Redesigning a minibinder against an archaeal HTH iclR-type domain-containing protein

The target is an HTH iclR-type domain-containing protein from Candidatus Woesearchaeota, or possibly one domain of it.

Target sequence: MGLIKTRIIIEMLGAPKEHIQETLQLYIDKIKNQEENITVEKVEIAEPKEVEKMFSVFAELDLDFEDLPSLVWFCFDYMPSSIEIFEPEELVYERGEMTNFLNDLQAKLHKFDMLIKNLSAENKVIKKNGLTLARNIVLVCLESGPKTLLEISKFSGMPETHIKKFVNILTKDGKIVEKEGKYQLPK

Starting minibinder sequence: MSEFERKFEEIKAAYESGEISKSEFFDRMMSLKIEIRKELENSNSEEDFEIYLAIRKVLFDEGFSPFSN

In silico complex, binder last:
Amino acid sequence: MGLIKTRIIIEMLGAPKEHIQETLQLYIDKIKNQEENITVEKVEIAEPKEVEKMFSVFAELDLDFEDLPSLVWFCFDYMPSSIEIFEPEELVYERGEMTNFLNDLQAKLHKFDMLIKNLSAENKVIKKNGLTLARNIVLVCLESGPKTLLEISKFSGMPETHIKKFVNILTKDGKIVEKEGKYQLPK
Amino acid sequence: MSEFERKFEEIKAAYESGEISKSEFFDRMMSLKIEIRKELENSNSEEDFEIYLAIRKVLFDEGFSPFSN
């Protein structure tokens, strides 16, 4: 079976523009210089496009792969946004080879799933602990007397928008009271 | 500590100390990632795959992952 001929798009989105352009070029250079099983036939890099407060850049690459596993590992390494296969018209593989490949892929997907679950659980704990600490900082701020949102913000280093959430919760829970535009501990 | 884990930690330390630039950090981490991937094509080492995933994470954290913000 001959080479698998593809057209692939790698896209970067982020800021600042120079970083995103440089990063895309670094990826292209890696493909050219370190992927022995990939032949680079053509590279076209689009001009950066501003998308709200970020930049989008992409490269269109014509790449030839030795086999399907090489193409799939490329996808893990480089995370292309699109893949088009031009040749061959048919991809033919022995049943046993395809079975082994799919099982290996599934094992890796299960590992990613486990990592996502662990990170999600850790994120929940960190958020809960952060909310608890932020509430406690508000209470500590008020130990020295009544304060406005602005004063609490300055003491804590947190924006007023973030403090407003915590004072609303603490007021509802009866942990602080509002009087004449200031917040204070109940007595 | 495996040879891959040692290399991973050395690259991190060099970057954190300022010995290597951000682009050199990318270059060395991607090279290590490709080396590990080639080993994983021939084995199912969970330890090696953990290092592979760790490299993906540090590249993401530094803004090098495609589709990352």

Binding has not been measured, and every structure and outcome here is a computed prediction.

Trial 1 makes the changes R37I+F64Y, and the prediction is that binding weakens greatly. In the parent sequence, binder Arg37 forms salt bridges with target Glu35 and Asp77 and lies against Trp73, while binder Phe64 rests on target His19 and Thr23. The variant cannot be placed reliably on the target. Isoleucine cannot pair with acidic groups, a plausible cause, although the added hydroxyl at position 64 may also matter.

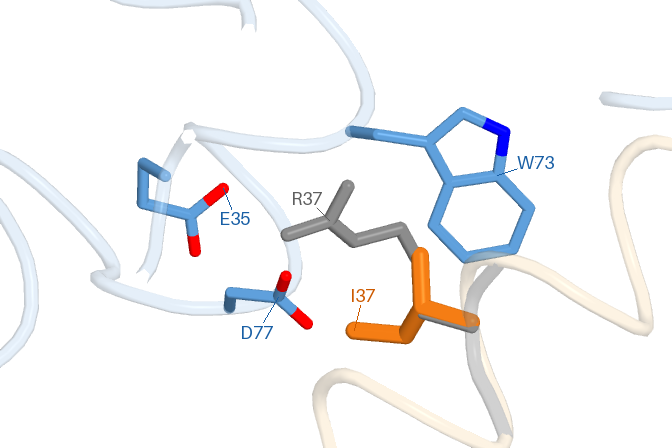
R37I laid onto the parent's pose near target Glu35, Trp73 and Asp77, with the old side chain gray, the new one orange and target residues blue. Here and below, any dashes link polar atoms that lie close in one sampled model; a bond that most other predictions lack is treated as absent in the text.

In trial 2, predicted binding with K33V+L53E worsens sharply, and no dependable binding mode emerges. Binder Lys33, in helix 2, had donated a hydrogen bond to the backbone of target Asp77, which a valine side chain cannot do. Binder Leu53, in helix 3, had covered target Phe112 and Leu115, where a carboxylate would give up water without gaining a partner. Either change could be responsible.

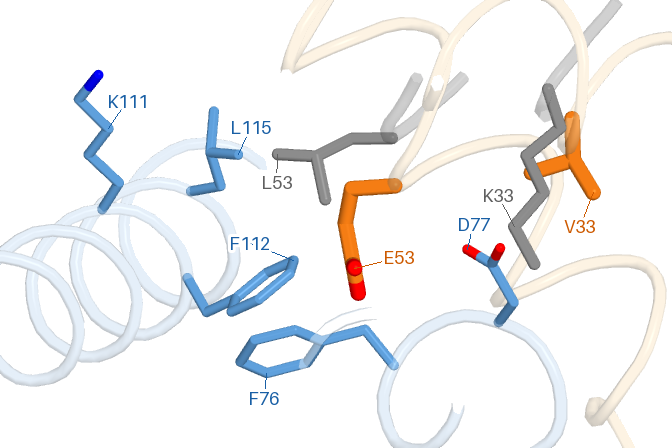
K33V and L53E with target Phe76, Asp77, Lys111, Phe112 and Leu115.

Trial 3 combines K38E+F49L+E50K+L53I, and this binder is expected to hold the target about as tightly as the parent sequence. Binder Ile53 keeps the contacts with target Phe112 and Leu115. Binder Leu49 retains target Lys111 but loses Lys108 and Phe112, which phenylalanine reached. Binder positions 38 and 50 are peripheral, probably explaining why their charges can be reversed.

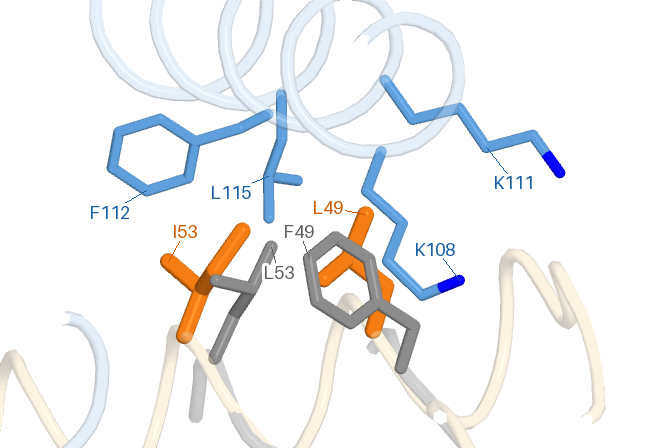
F49L and L53I with target Lys108, Lys111, Phe112 and Leu115.

The K33R+R56H variant of trial 4 brings neither a predicted gain nor a loss. Binder Arg33 preserves the hydrogen bond to the backbone of target Asp77 and adds a salt bridge with its side chain. Binder His56 still bonds to the backbone of target Phe76, though it leans on Asp77 in place of Phe112. Both replacements remain hydrogen-bond donors, which may be what these sites require.

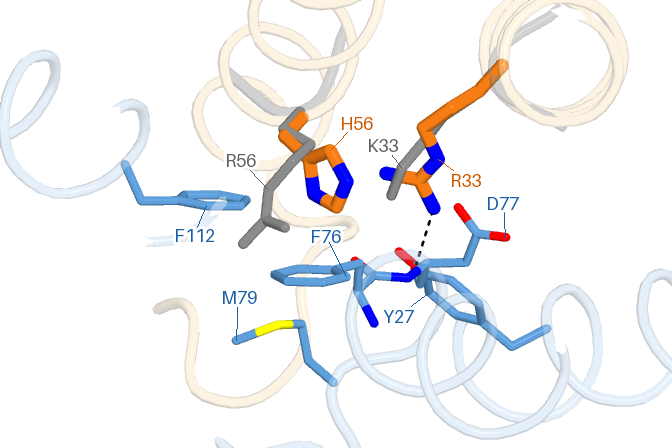
K33R and R56H with target Tyr27, Phe76, Asp77, Met79 and Phe112.

Trial 5 introduces Y52R+F67Y, which is predicted to strengthen binding. Binder Tyr52 had offered target Asp77 a hydrogen bond; Arg52 forms a salt bridge with it and also lies against Trp73 and Phe76. In the binder's terminal loop, Phe67 had rested on target Glu11 and Ser81, whereas Tyr67 only grazes the surface. The contacts point toward position 52, without separating the two effects. This variant becomes the parent sequence.

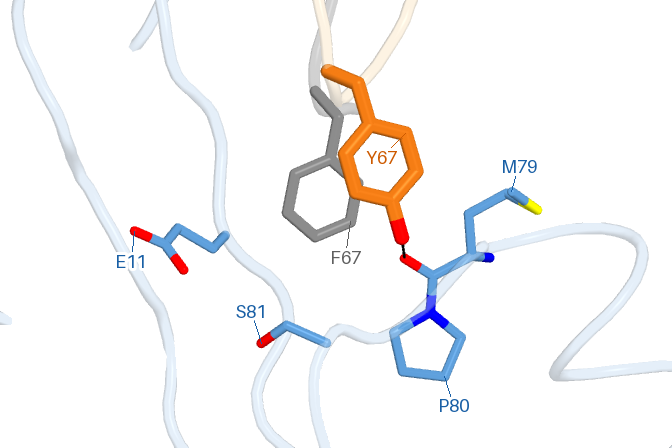
F67Y with target Glu11, Met79, Pro80 and Ser81.

With R52H+R56F in trial 6, modelled binding worsens. Binder His52 reduces the salt bridge with target Asp77 to a hydrogen bond and loses Phe76. Binder Phe56 keeps target Phe112 but cannot bond to the backbone of Phe76. Since histidine at position 56 kept that bond and was tolerated, its loss is a reasonable suspect, though position 52 may contribute.

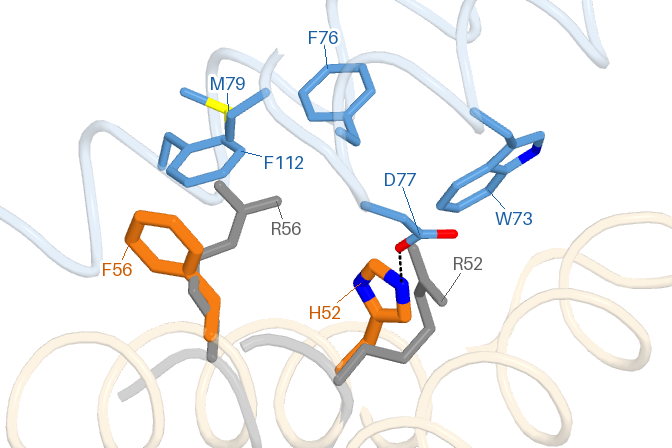
R52H and R56F with target Trp73, Phe76, Asp77, Met79 and Phe112.

Trial 7 applies F26L+E46D+L53E+F64L, giving a binder expected to attach far more loosely. It has no well-defined position on the target. Smaller side chains replace binder Phe26, which lay on target Leu26 and Tyr27, binder Glu46, beside target Lys111, and binder Phe64, on target Thr23 and Leu26. Glutamate again replaces the leucine facing target Phe112, adding to the suspicion that this patch rejects charge without proving it.

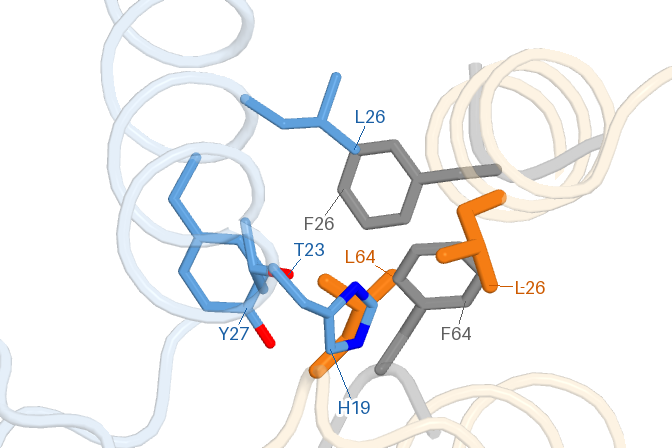
F26L and F64L with target His19, Thr23, Leu26 and Tyr27.

The M30T+F49M+P66H+N69H variant of trial 8 is dropped, as its predicted binding is much poorer. No trustworthy complex is obtained. Binder Met30 had reached target Tyr27, Lys30 and Tyr78, a span that threonine is probably too short to cover. The binder also gives up the Phe49 ring beside target Phe76, Lys108 and Lys111, the rigid Pro66 on target Tyr27, and Asn69 against target Ile20. The cause cannot be narrowed to one change.

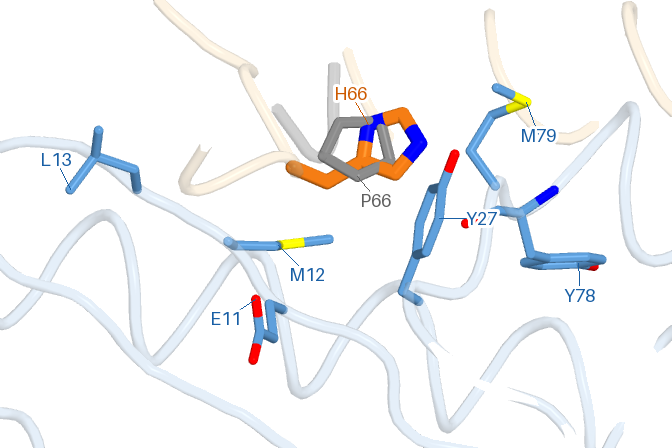
P66H with target Glu11, Met12, Leu13, Tyr27, Tyr78 and Met79.

For K33I+F49R in trial 9, the expectation is that binding weakens severely. Again the binder finds no reliable placement. Isoleucine removes the salt bridge from binder Lys33 to target Asp77, while arginine at binder position 49 would put positive charge beside target Lys108 and Lys111. Lost attraction and added repulsion are both plausible explanations.

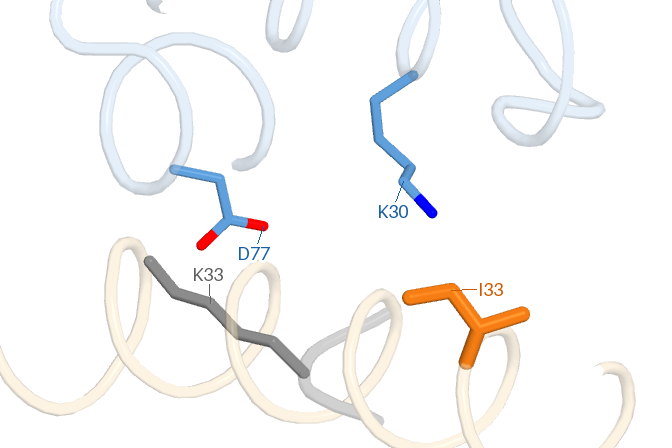
K33I laid onto the parent's pose near target Lys30 and Asp77.

Trial 10 tests F64L alone, and computed binding improves. Binder Leu64 stays against target Thr23 and keeps the backbone hydrogen bond to Tyr27, but no longer touches Leu26. No new contact accounts for the gain; the smaller side chain may simply let the loop settle more easily. The result suggests that F64L was not the problem in trial 7, and the change joins the parent sequence.

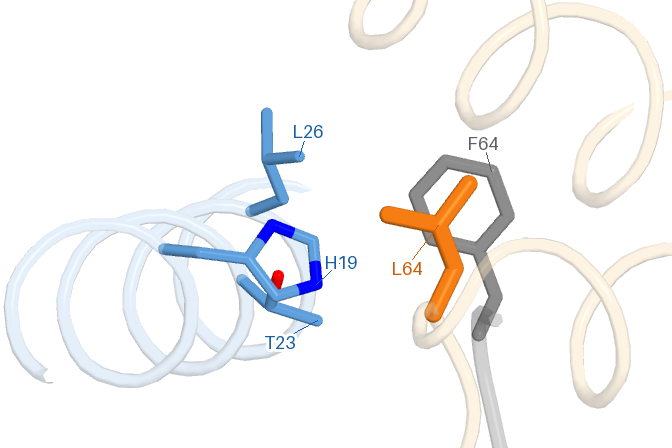
F64L with target His19, Thr23 and Leu26.

Trial 11 brings together S23D+E50K+G63A+Y67S, and the binder is predicted to grip the target much more loosely. Its pose shifts. Binder Asp23 leaves target Leu26 for a salt bridge with Lys30, which loses its hydrogen bonds to binder Asp27 and Ser31. Binder Ala63 touches target Met12 and Thr23 but lacks glycine's backbone bond to His19, and binder Ser67 loses hold of target Glu11. Binder Lys50 makes no lasting contact. A new salt bridge evidently need not compensate for disturbing an existing network.

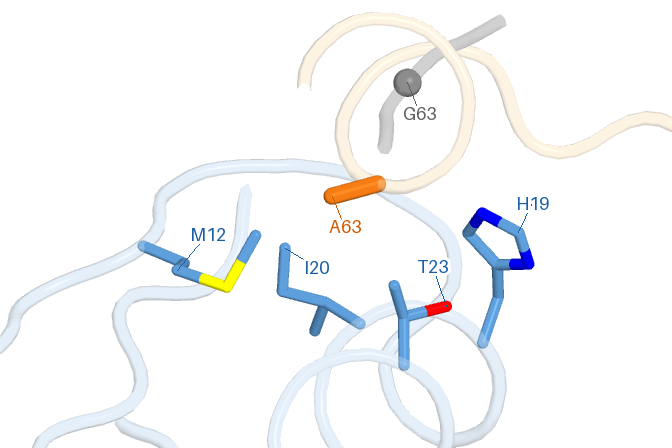
G63A with target Met12, His19, Ile20 and Thr23.

The R52V+F60A+S65A+S68N variant of trial 12 is predicted to bind better and becomes the parent sequence. Binder Val52 gives up target Trp73 and the salt bridge with Asp77 to sit against Phe76. Nearby, binder Arg37 gains target Phe76 while losing Glu35, and binder Ile34 moves onto target Asp77 and Tyr78. Binder Asn68 reaches target Met79, whereas positions 60 and 65 make little or no contact before or after. A compact residue at 52 may let helix 2 fit more closely, but no single change can be credited.

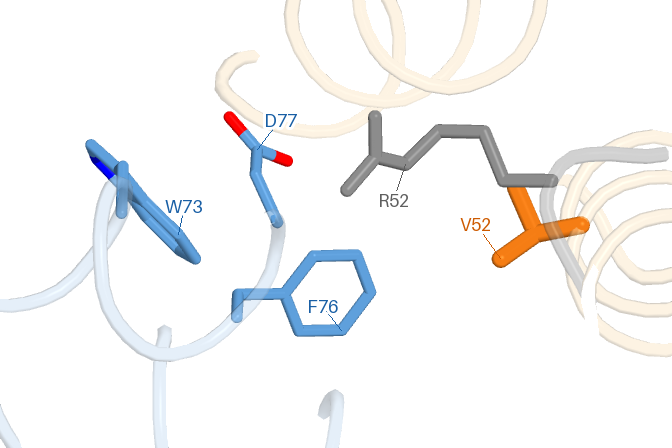
R52V with target Trp73, Phe76 and Asp77.

With P66F in trial 13, predicted binding falls steeply. Binder Pro66 had rested on target Tyr27, but the larger phenylalanine finds no stable partner. Binder Tyr67 also loses target Met12, and more distant contacts with Phe76 and Lys111 disappear. Proline restricts the backbone, so it probably holds this loop in a shape that suits the target.

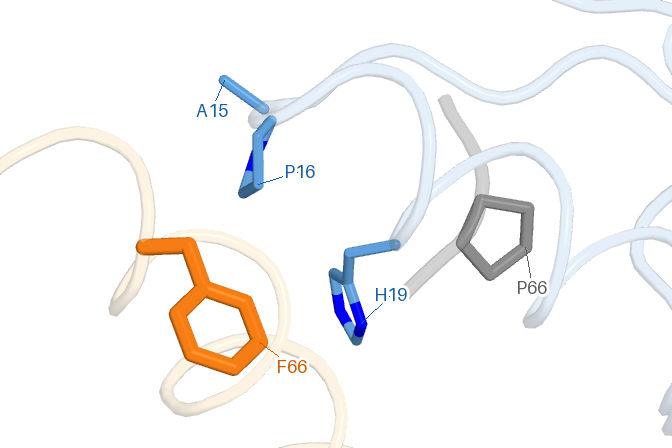
P66F with target Ala15, Pro16 and His19, the parent binder being laid onto the new pose.

Trial 14 makes the change L53F, and the binder is expected to bind much like the parent sequence. Binder Phe53 covers target Phe112 and Leu115, as leucine did, and extends to Leu119. With isoleucine also tolerated, this site seems to ask for hydrophobic character more than a particular shape.

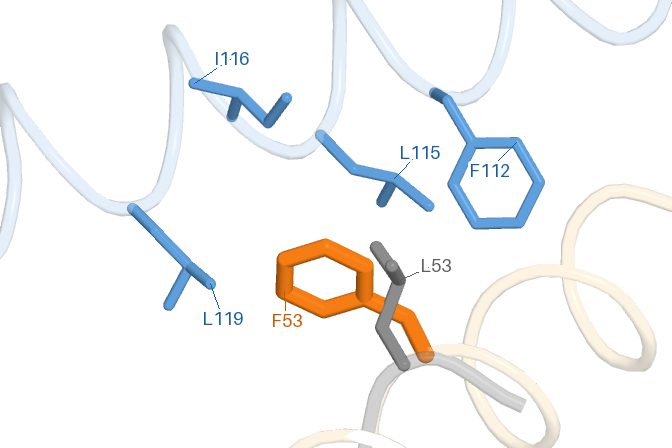
L53F with target Phe112, Leu115, Ile116 and Leu119.

The S23W+L64W variant of trial 15 is set aside, with far weaker predicted binding. Binder Trp23 touches target Leu26, as serine did. Binder Trp64 keeps target Thr23 and Tyr27 and adds packing and a hydrogen bond with His19. These contacts do not explain the loss. Excess bulk is a possibility, consistent with leucine outperforming phenylalanine at position 64.

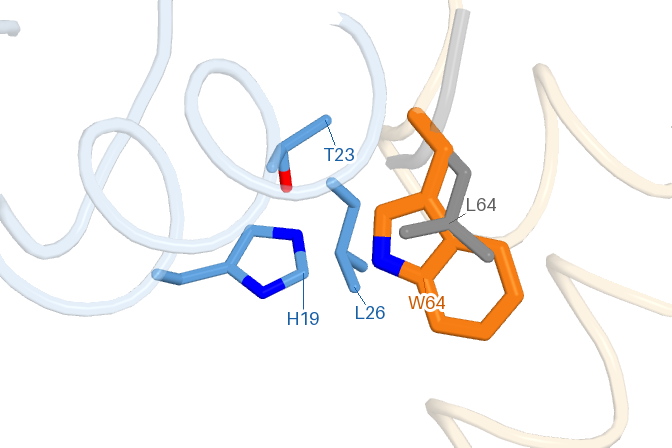
L64W with target His19, Thr23 and Leu26.

In trial 16, D27E is predicted to leave binding essentially unchanged. Binder Glu27 keeps the salt bridge with target Lys30, exchanging a backbone hydrogen bond for packing against that residue. Lysine is long and flexible, so it can presumably meet either acid.

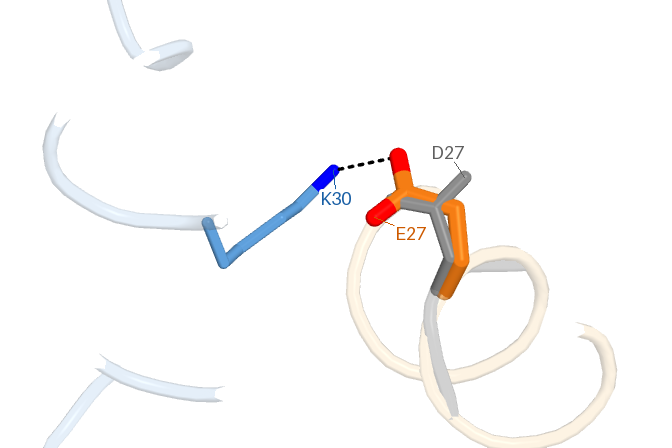
D27E with target Lys30.

Modelled binding with N44K, in trial 17, worsens greatly. Binder Asn44, in the loop between helices 2 and 3, only brushes target Asp104, Ala107, Lys108 and Lys111; the lysine grazes Lys111 alone. Binder Leu40 loses its backbone bond to target Lys108, and binder Glu41 leaves target Trp73 and lies near the like-charged Asp104. Repulsion from the target's lysines, or an altered loop shape, may displace these neighbors.

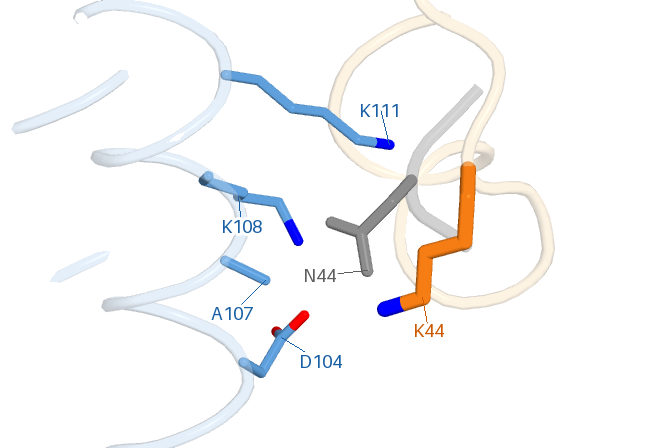
N44K with target Asp104, Ala107, Lys108 and Lys111.

Trial 18 restores a starting residue with Y67F, and the binder is expected to bind about as well as the parent sequence. Binder Phe67 packs less against target Glu11, Met12 and Leu13 but preserves the backbone-to-backbone hydrogen bond with Glu11. The hydroxyl therefore seems dispensable here, hinting that Y52R supplied the gain in trial 5. Tyr67 stays.

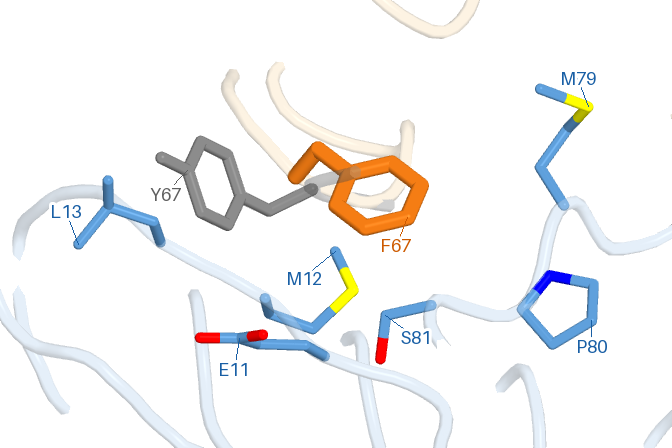
Y67F with target Glu11, Met12, Leu13, Met79, Pro80 and Ser81.

The best design is the variant from trial 12, which differs from the start by Y52V+F60A+F64L+S65A+F67Y+S68N. It is predicted to bind far better than the starting minibinder, through a confidently modelled interface.

Final sequence: MSEFERKFEEIKAAYESGEISKSEFFDRMMSLKIEIRKELENSNSEEDFEIVLAIRKVLADEGLAPYNN

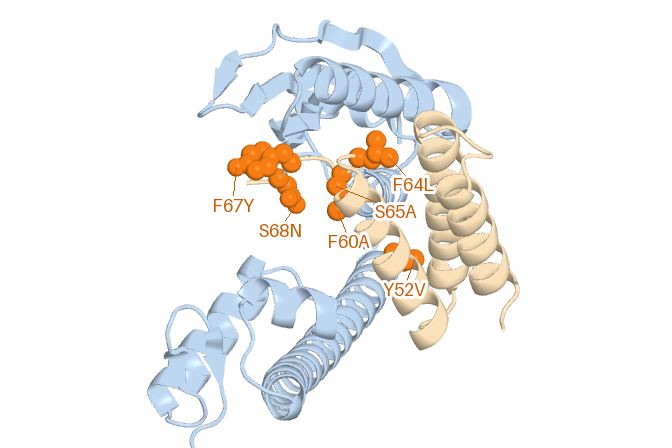
The final complex, with the target pale blue, the binder pale orange and the side chains that differ from the start as orange spheres.

Against this target, the predictions favor a binder that surrounds target Asp77 and the neighboring Phe76 backbone with hydrogen-bond donors: lysine or arginine at binder position 33, arginine at 37, and arginine or histidine at 56. Binder position 52 need not be charged, since the best design sets valine against target Phe76. Target Lys30 is paired with either acid at binder position 27, flanked by binder Met30 and Ser31, while binder Phe26 covers target Leu26 and Tyr27.

The target surface around Phe112 and Leu115 suits hydrophobic residues, namely phenylalanine or leucine at binder position 49 and leucine, isoleucine or phenylalanine at 53. In the binder's terminal loop, the predictions favor leucine at 64 and proline at 66, with Gly63 and an aromatic residue at 67 retained.

The clearest changes to avoid are lysine at binder position 44, near target Lys108 and Lys111, and phenylalanine in place of binder Pro66. Evidence from combined changes also argues, less firmly, against nonpolar residues at binder positions 33, 37 and 56, arginine at 49, glutamate at 53, and tryptophan at 23 and 64.